# Reading a dUTPase surface with a nanobody

A histidine on a loop of dUTPase, the target, is met by an unusual variety of partners: a nanobody sets a leucine and a tyrosine against it and hydrogen bonds to it through a lysine. Nearby helices supply aromatic, acidic and basic groups. Every structure and binding outcome here comes from prediction, and none from measurement.

Target sequence: MELTKLFDVQAGLKKHIGYKGKDKFSKMMLAMLVEFMECANDWRGFKYWSENPKPKKTLLEEYVDGLHFVLETGLDMLENGDIRILPKYAAAYQSSYEKGDKQIIRQYKQLTHTALYIDREAEVGANHLDAEYGELIGQYLYLGSLLGFTEEQIEQAYMEKNKVNHQRQENGY

Starting nanobody: QLQLVESGGGLVQAGGSMRLSCAASRNIIGILMGWHRQAPGKQRELVAKILYEYIYYADSVKGRFTISRDNTKNTVYLQMNSLKVEDTAVYYCAAYDFSEGLDYWGQGTQVTVSS

Co-folded model of the target and the binder:
Amino acid sequence: MELTKLFDVQAGLKKHIGYKGKDKFSKMMLAMLVEFMECANDWRGFKYWSENPKPKKTLLEEYVDGLHFVLETGLDMLENGDIRILPKYAAAYQSSYEKGDKQIIRQYKQLTHTALYIDREAEVGANHLDAEYGELIGQYLYLGSLLGFTEEQIEQAYMEKNKVNHQRQENGY
Amino acid sequence: QLQLVESGGGLVQAGGSMRLSCAASRNIIGILMGWHRQAPGKQRELVAKILYEYIYYADSVKGRFTISRDNTKNTVYLQMNSLKVEDTAVYYCAAYDFSEGLDYWGQGTQVTVSS
């Protein structure tokens, strides 16, 4: 996936929201974890107690909400000096050739570990987290593939979601 | 579990070279591998790390040290050239496994650079 356009769009949203608090990174990292779990809640495959653990129609929208935070994380890490350059391209990283729900569950756990690792290292002032951020993006794109989305579907949904968010902010909401 | 065993440390004269090896007990593809060092009275510091095609060096060793990996041998290397007395430390191999969320450390190997 070519990322330059996505980062440009995300940077516009970041500027438009304009939050200036010193605690932004900490809040954003928790918000990203929350969105990962909200995406899992729309996927529903872990709900062994449910008679109908089928994905919701809103799954792609929730996935894109997580992508917003993954991209925002990269922008904040660049601004804070945690990384030196934003990646221009990313592809889905396969950590395993397992299939089905077991692989998706594993992917959510791996995303959580990577996010927490980045948060820990950024907190202690590490300034060399480029590969770790690249891993986070690659893992998130792989989740999208496992959930059945193409890169084109993801990009289109991201662009449409961002248009709606930008319009709401400009209309005074 | 991932076990890490360092080898190759010892005594070397300033300006000399030394190669450290870190043998891992399993496949290291997709694992963040690195070398840290701790000099007497100092905090442990990152020296170099490697993940896939990404390599990082601390400014103090850039141009003198080279990290590399051989995935077929599950081994990471640190080639140290133009050694300085300031490079004297215990060198630790480290790994972070993103799938398990765990750090792993070797027991360390002493490197002593004499003037």
């Amino acid at each position: 996936m070519e990322l330059t356009k996505l980062f440009d769009v995300q940077a516009g949203l970041k500027k438009h929201i304009g939050y200036k608090g010193k605690d932004k990174f900490s809040k954003m990292m928790l918000a990203m974890l929350v969105e990962f779990m909200e995406c899992a809640n729309d996927w529903r495959g872990f709900k062994y107690w449910s008679e109908n653990p089928k994905p919701k129609k809103t799954l792609l929208e929730e996935y894109v909400d997580g992508l917003h935070f993954v991209l925002e994380t990269g922008l904040d890490m660049l601004e804070n000096g945690d990384i030196r350059i934003l990646p221009k391209y990313a592809a889905a990283y396969q950590s395993s050739y397992e299939k089905g729900d077991k692989q998706i569950i594993r992917q959510y756990k791996q995303l959580t570990h990577t996010a927490l690792y980045i948060d820990r290292e950024a907190e202690v002032g590490a300034n060399h987290l480029d590969a770790e951020y690249g891993e986070l993006i690659g893992q998130y794109l792989y989740l999208g593939s496992l959930l059945g989305f193409t890169e084109e579907q993801i990009e289109q949904a991201y662009m449409e979601k961002n248009k709606v968010n930008h319009q709401r902010q400009e209309n005074g909401y | 579990q991932l076990q890490l065993v360092e080898s190759g440390g010892g005594l070397v004269q300033a300006g000399g070279s030394m190669r450290l090896s870190c043998a891992a007990s399993r496949n290291i593809i997709g694992i963040l591998m690195g070398w840290h060092r701790q000099a007497p009275g100092k905090q442990r510091e990152l020296v170099a790390k490697i993940l896939y095609e990404y390599i990082y060096y601390a400014d103090s060793v850039k141009g003198r040290f080279t990290i590399s990996r051989d995935n077929t041998k599950n081994t990471v290397y640190l080639q140290m050239n133009s050694l300085k007395v300031e490079d004297t430390a215990v060198y630790y191999c480290a790994a972070y496994d993103f799938s398990e969320g765990l750090d792993y450390w070797g027991q360390g190997t002493q490197v002593t650079v004499s003037s």

Numbering is sequential along each chain, not by an antibody scheme. The histidine is target H128, and its partners are binder L46, Y56 and K49. The starting nanobody is the first running best.

## L32Y and L51F

Binder L32 in CDR1 lies against target Y117 and E132, and L51 in CDR2 against target A131. With both made aromatic, the modelled interface deteriorates sharply. No reliable pose emerges, perhaps because the rings need more room than the leucines.

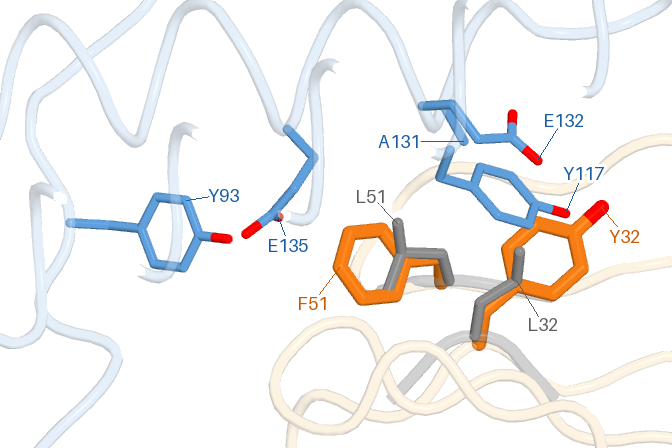
L32Y and L51F near target Y117 and A131, with old side chains gray, new ones orange and target residues blue. These views use one predicted model apiece and draw its polar contacts as dashes; the discussion ignores those that don't recur across predictions.

## K49H and D103Q

Binder K49 hydrogen bonds to the side chain and backbone of target H128 and pairs with E132, while binder D103 in CDR3 pairs with target R120. Computed binding goes far down when both are replaced. The nanobody has no clear placement, plausibly because largely neutral side chains cannot sustain these salt bridges.

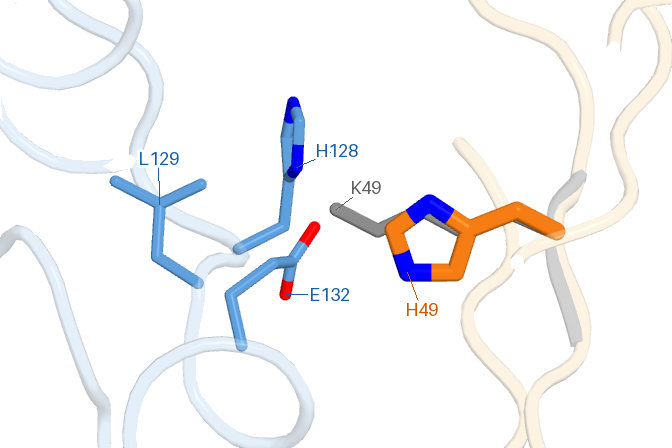
K49H, overlaid on the earlier pose, with target H128, L129 and E132.

## S99H and E100L

In CDR3, S99 grazes target R106, Q110 and H113, and binder E100 grazes H113. The modelled interface deteriorates with histidine and leucine here. H99 rests on R106 and hydrogen bonds to it, and its backbone bonds to H113, while L100 stays peripheral. These added contacts do not explain the decline.

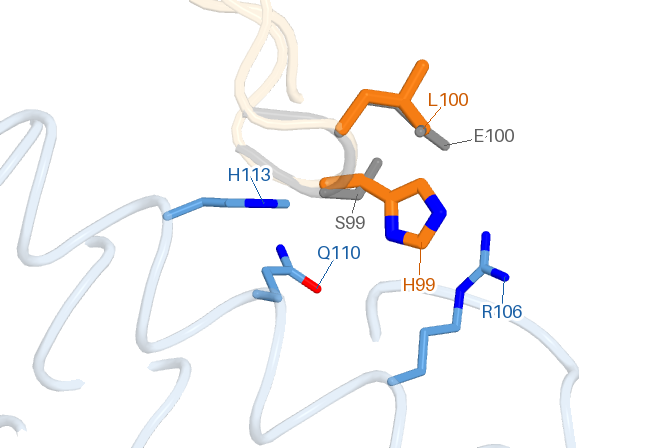
S99H and E100L beside target R106, Q110 and H113.

## Y52M, Y56Q and Y96W

Binder Y52 rests on target Y93, and Y56 on target H128. Binder Y96 lies against target Y117 and hydrogen bonds to the H113 backbone. Replacing all three sends computed binding steeply down, leaving no dependable pose. Lost ring packing or the missing Y96 hydroxyl could be responsible.

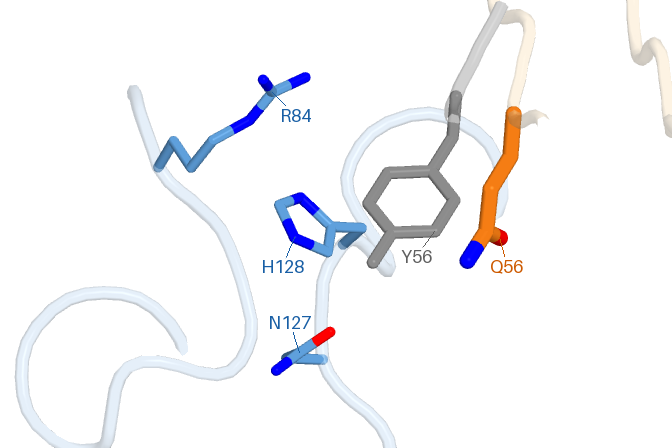
Y56Q with target R84, N127 and H128.

## L51W, Y52P and Y96H

This design alters the binder residues touching target A131, Y93, and H113 and Y117, respectively. The modelled interface deteriorates severely, and the binding geometry is uncertain. Proline beside a bulky tryptophan may distort CDR2, and histidine may fall short of the backbone that Y96 reaches.

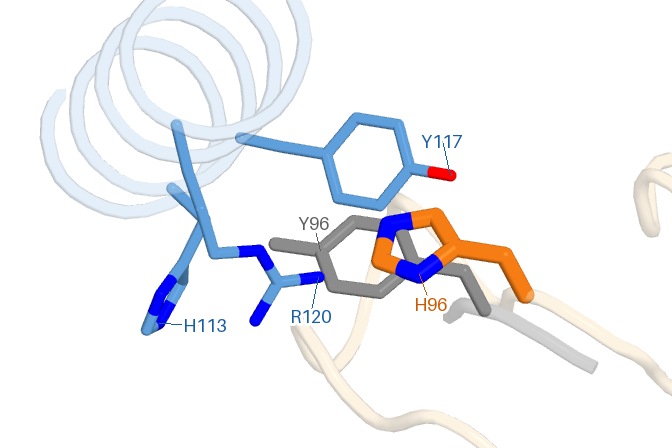
Y96H with target H113, Y117 and R120.

## Y52H, Y54W and F98S

Binder Y52 contacts target Y93, Y54 contacts target A131, and F98 spans target T114, E132 and E135. Computed binding goes down heavily after the substitutions, with no convincing pose. Serine would leave much of the phenylalanine's space empty, though the CDR2 changes may also matter.

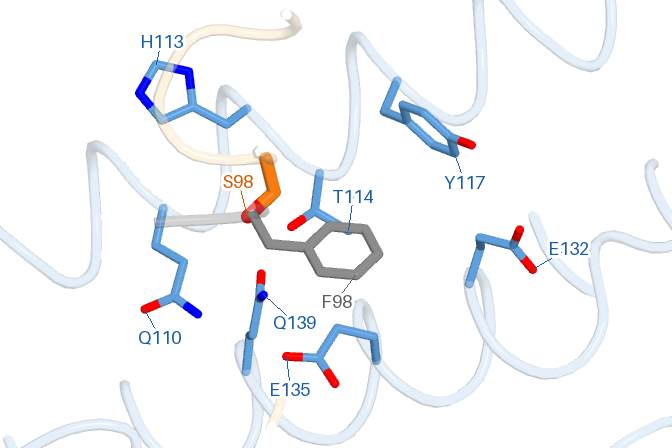
F98S, overlaid on the earlier pose, with target T114, Y117, E132 and E135.

## Y56D and E100V

Binder Y56 leans on target H128, while E100 only brushes target H113. In this design computed binding goes down. D56 forms a salt bridge with target R84 and both touches and hydrogen bonds to H128. However, binder L46 leaves H128, K49 loses its bond to that side chain, and F98 leaves target E132. The new polar contacts seem not to repay those losses.

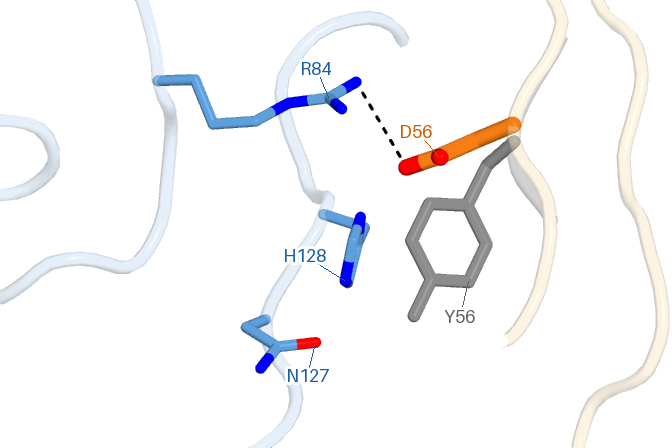
Y56D among target R84, N127 and H128.

## Y54R and F98R

Arginines replace binder Y54, on target A131, and F98, on target T114, E132 and E135. A large deterioration of the modelled interface follows, and no trustworthy pose remains. Despite the nearby glutamates, flexible cations may be poor substitutes for packed rings.

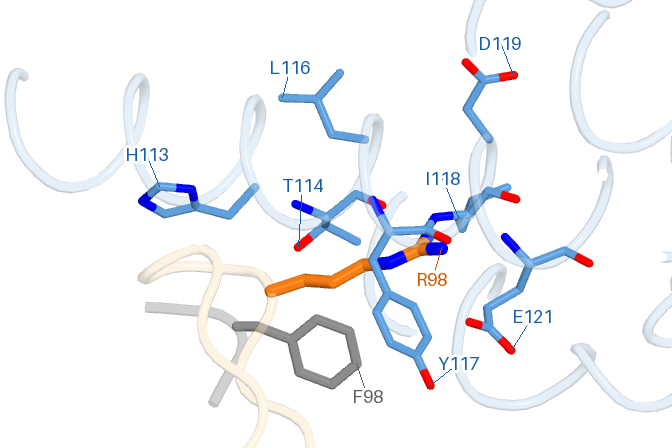
F98R, overlaid on the earlier pose, with target H113, T114 and Y117.

## Y52R and L102R

Binder Y52 sits against target Y93, whereas L102 has no lasting target contact. With arginine at both, the modelled interface improves. R52 still lies on Y93 and adds a salt bridge to target E135, while R102 stays unengaged. That bridge is the likely benefit, although the substitutions are not separated. Both enter the running best.

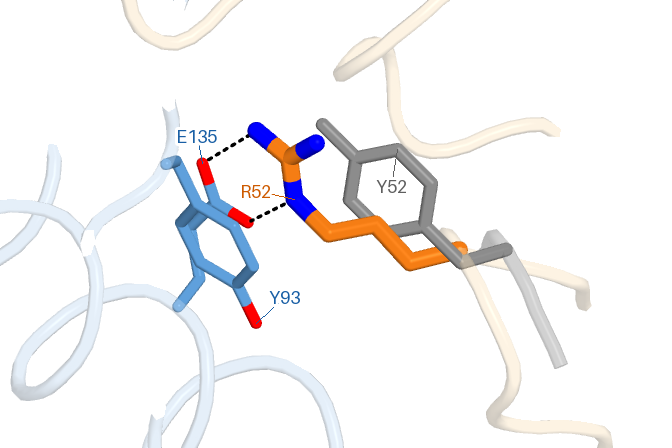
Y52R with target Y93 and E135.

## R52Y and Y96R

Binder R52, engaging target Y93 and E135, reverts to tyrosine, and Y96, on target Y117 and the H113 backbone, becomes arginine. Computed binding goes sharply down. Y52 finds no stable contact, while R96 touches Y117 and bonds to H113 but no longer to its backbone. Binder F98 regains target E132, but L32 loses Y117 and D103 loses its bridge to target R120. A new cation near R120 may disturb that pairing.

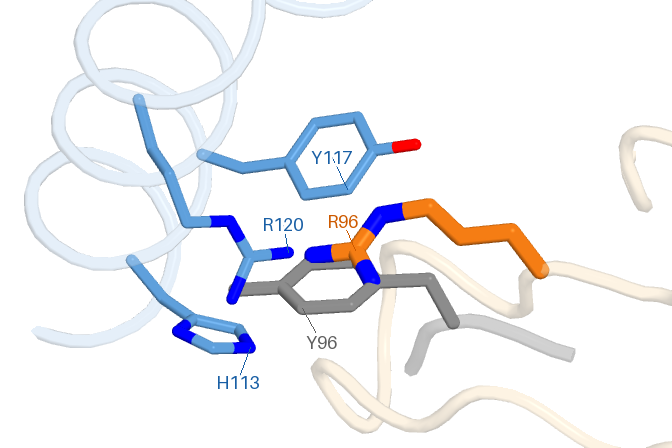
Y96R beside target H113, Y117 and R120.

## R52N and D103E

Binder R52 and D103 form salt bridges with target E135 and R120, respectively. On substituting both, the modelled interface deteriorates greatly. E103 keeps its bridge, but N52 loses target Y93 and scarcely reaches E135, suggesting that length and charge matter at position 52.

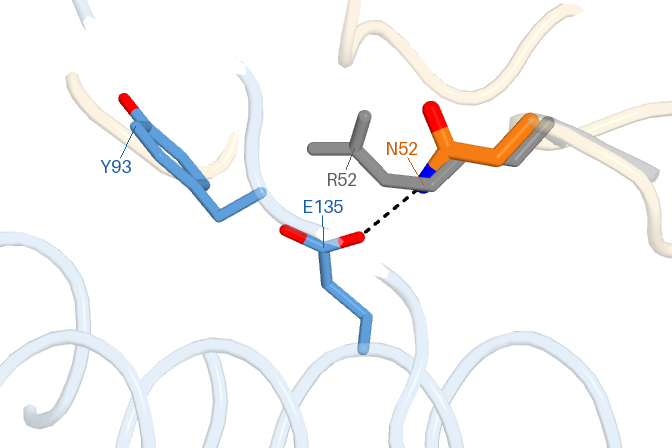
R52N with target Y93 and E135.

## I31P, Y57F and E100D

Binder I31 and Y57 make no persistent target contact, and E100 skims target H113. Computed binding goes up, and all three substitutions join the running best. The new residues are no more engaged than the old. Binder F98 gains target Q110 and loses Y117, while L32 loses target E132. The contacts offer no clear explanation, though loop shape may contribute.

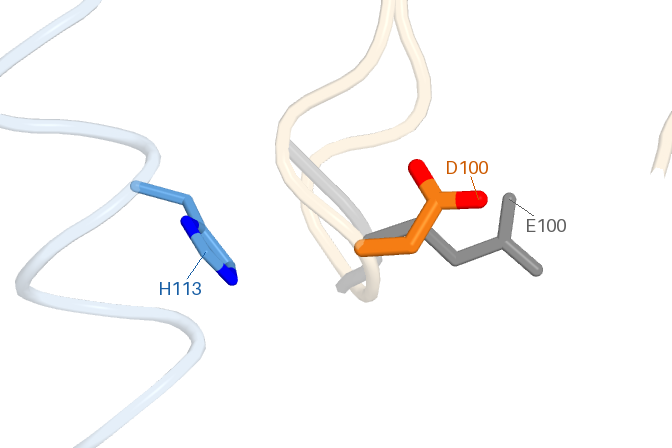
E100D next to target H113.

## L51Y and E53Y

Tyrosines replace binder L51, which rests on target A131, and E53, which has no regular target partner. The modelled interface deteriorates markedly. Y51 keeps A131 and adds packing and a hydrogen bond to target E135, while binder F98 loses target Q110. The ring may crowd the area around E135, or removing E53's charge may be costly.

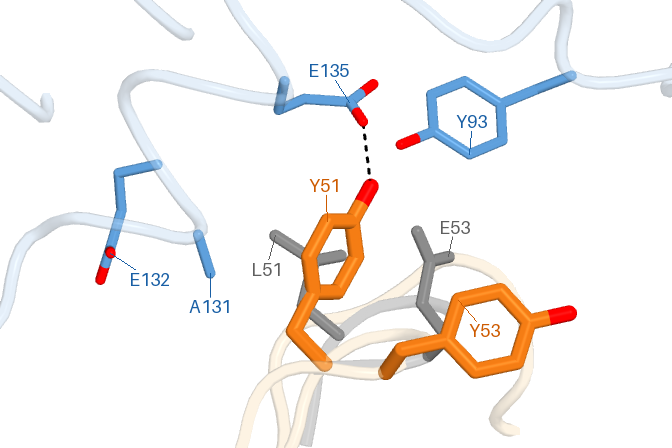
L51Y and E53Y with target Y93, A131, E132 and E135.

## M33T and Y54V

Binder M33 lacks a sustained target contact, and Y54 covers target D130 and A131. With smaller residues at both, the modelled interface improves, and this design becomes the running best. V54 keeps only A131 and T33 stays unengaged, while binder L32 recovers target E132 and F98 recovers target Y117. Either substitution might let the neighbouring loops settle closer.

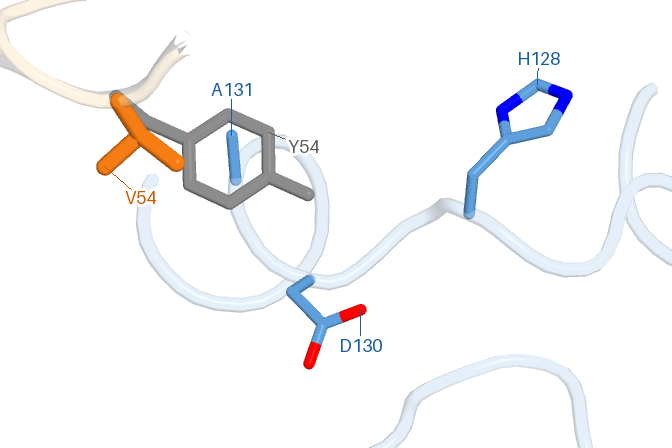
Y54V near target H128, D130 and A131.

## R52S and F98S

Binder R52 holds target Y93 and E135, and F98 now spans target Q110, T114, Y117 and E135. Serine at both takes computed binding far down, without a credible pose. Such short side chains probably replace neither the packing nor the salt bridge.

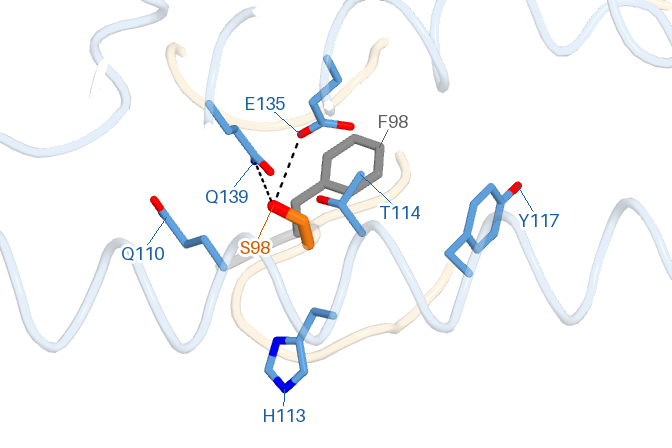
F98S with target Q110, T114, Y117 and E135.

## Y96M and F98Y

Binder Y96 and F98 share target Y117, with Y96 also bonding to the H113 backbone and F98 reaching Q110, T114 and E135. The modelled interface deteriorates badly with these substitutions, and the placement is unresolved. Methionine lacks the bonding hydroxyl, and an added hydroxyl at 98 may not fit.

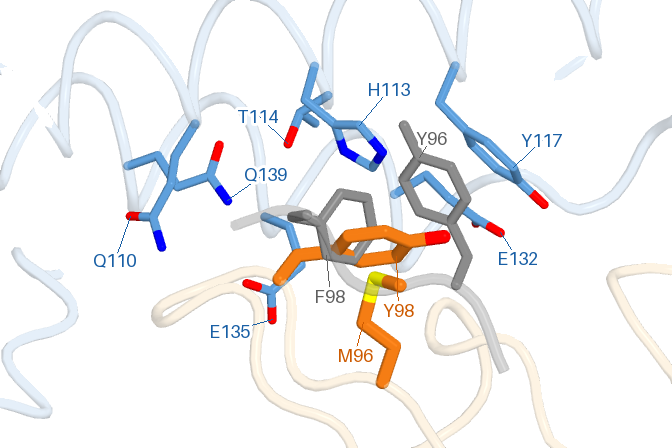
F98Y and Y96M with target H113, T114, Y117 and E135.

## R52Y, D100E and D103E

Binder R52 engages target Y93 and E135, D100 brushes target H113, and D103 pairs with target R120. Computed binding goes down by a wide margin. Y52 rests on Y93 and hydrogen bonds to it, E100 remains marginal, E103 hardly meets R120, and binder F98 loses target Q110. Losing the salt bridges to E135 and R120 is the likely cause.

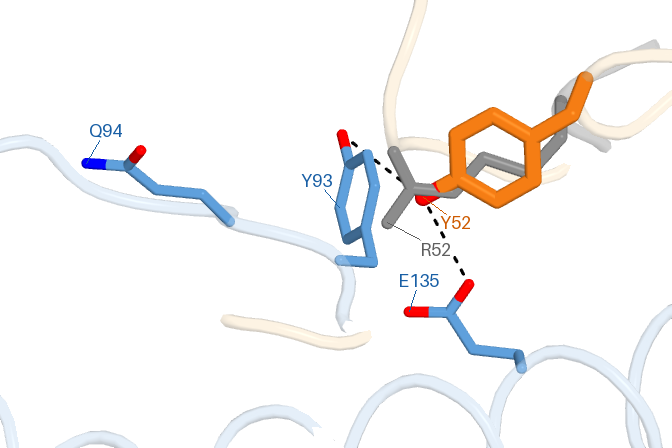
R52Y with target Y93, Q94 and E135.

## What this target wants from a binder

The best design overall carries I31P, M33T, Y52R, Y54V, Y57F, E100D and L102R. Its computed binding is far above that of the start, and its interface is predicted with confidence.

Final nanobody: QLQLVESGGGLVQAGGSMRLSCAASRNIIGPLTGWHRQAPGKQRELVAKILREVIYFADSVKGRFTISRDNTKNTVYLQMNSLKVEDTAVYYCAAYDFSDGRDYWGQGTQVTVSS

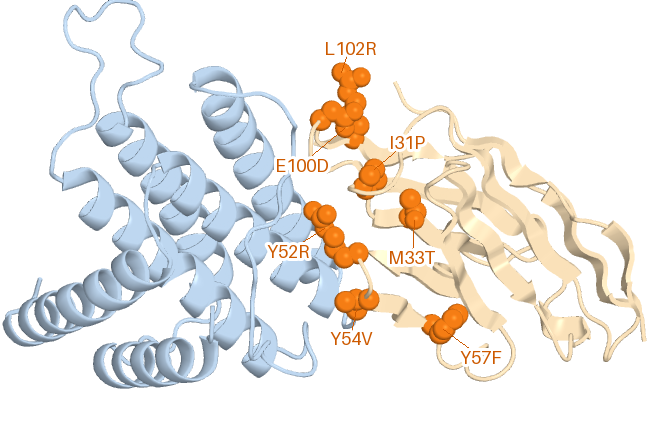
The final complex, with the target pale blue, the binder pale orange and side chains that differ from the start as orange spheres.

The predictions favor enclosing target H128 with binder L46, K49 and Y56, and matching the target's charges: K49 to E132, R52 to E135 and D103 to R120. Binder K62 remains near the like charge of target R84, and no design changes it. On the helical surface, the predictions favor tyrosine at 96, offering a ring to target Y117 and a hydroxyl to the H113 backbone, and phenylalanine at 98 for broad packing. Aliphatic side chains at binder 32, 51 and 54 complete the fit around target Y117, A131 and E132.

The modelled results argue against aromatic bulk at 32 and 51, replacing the rings at 56, 96 and 98, and giving up salt bridges, even where new hydrogen bonds appear. Because every design changes several residues together, each of these preferences remains an inference.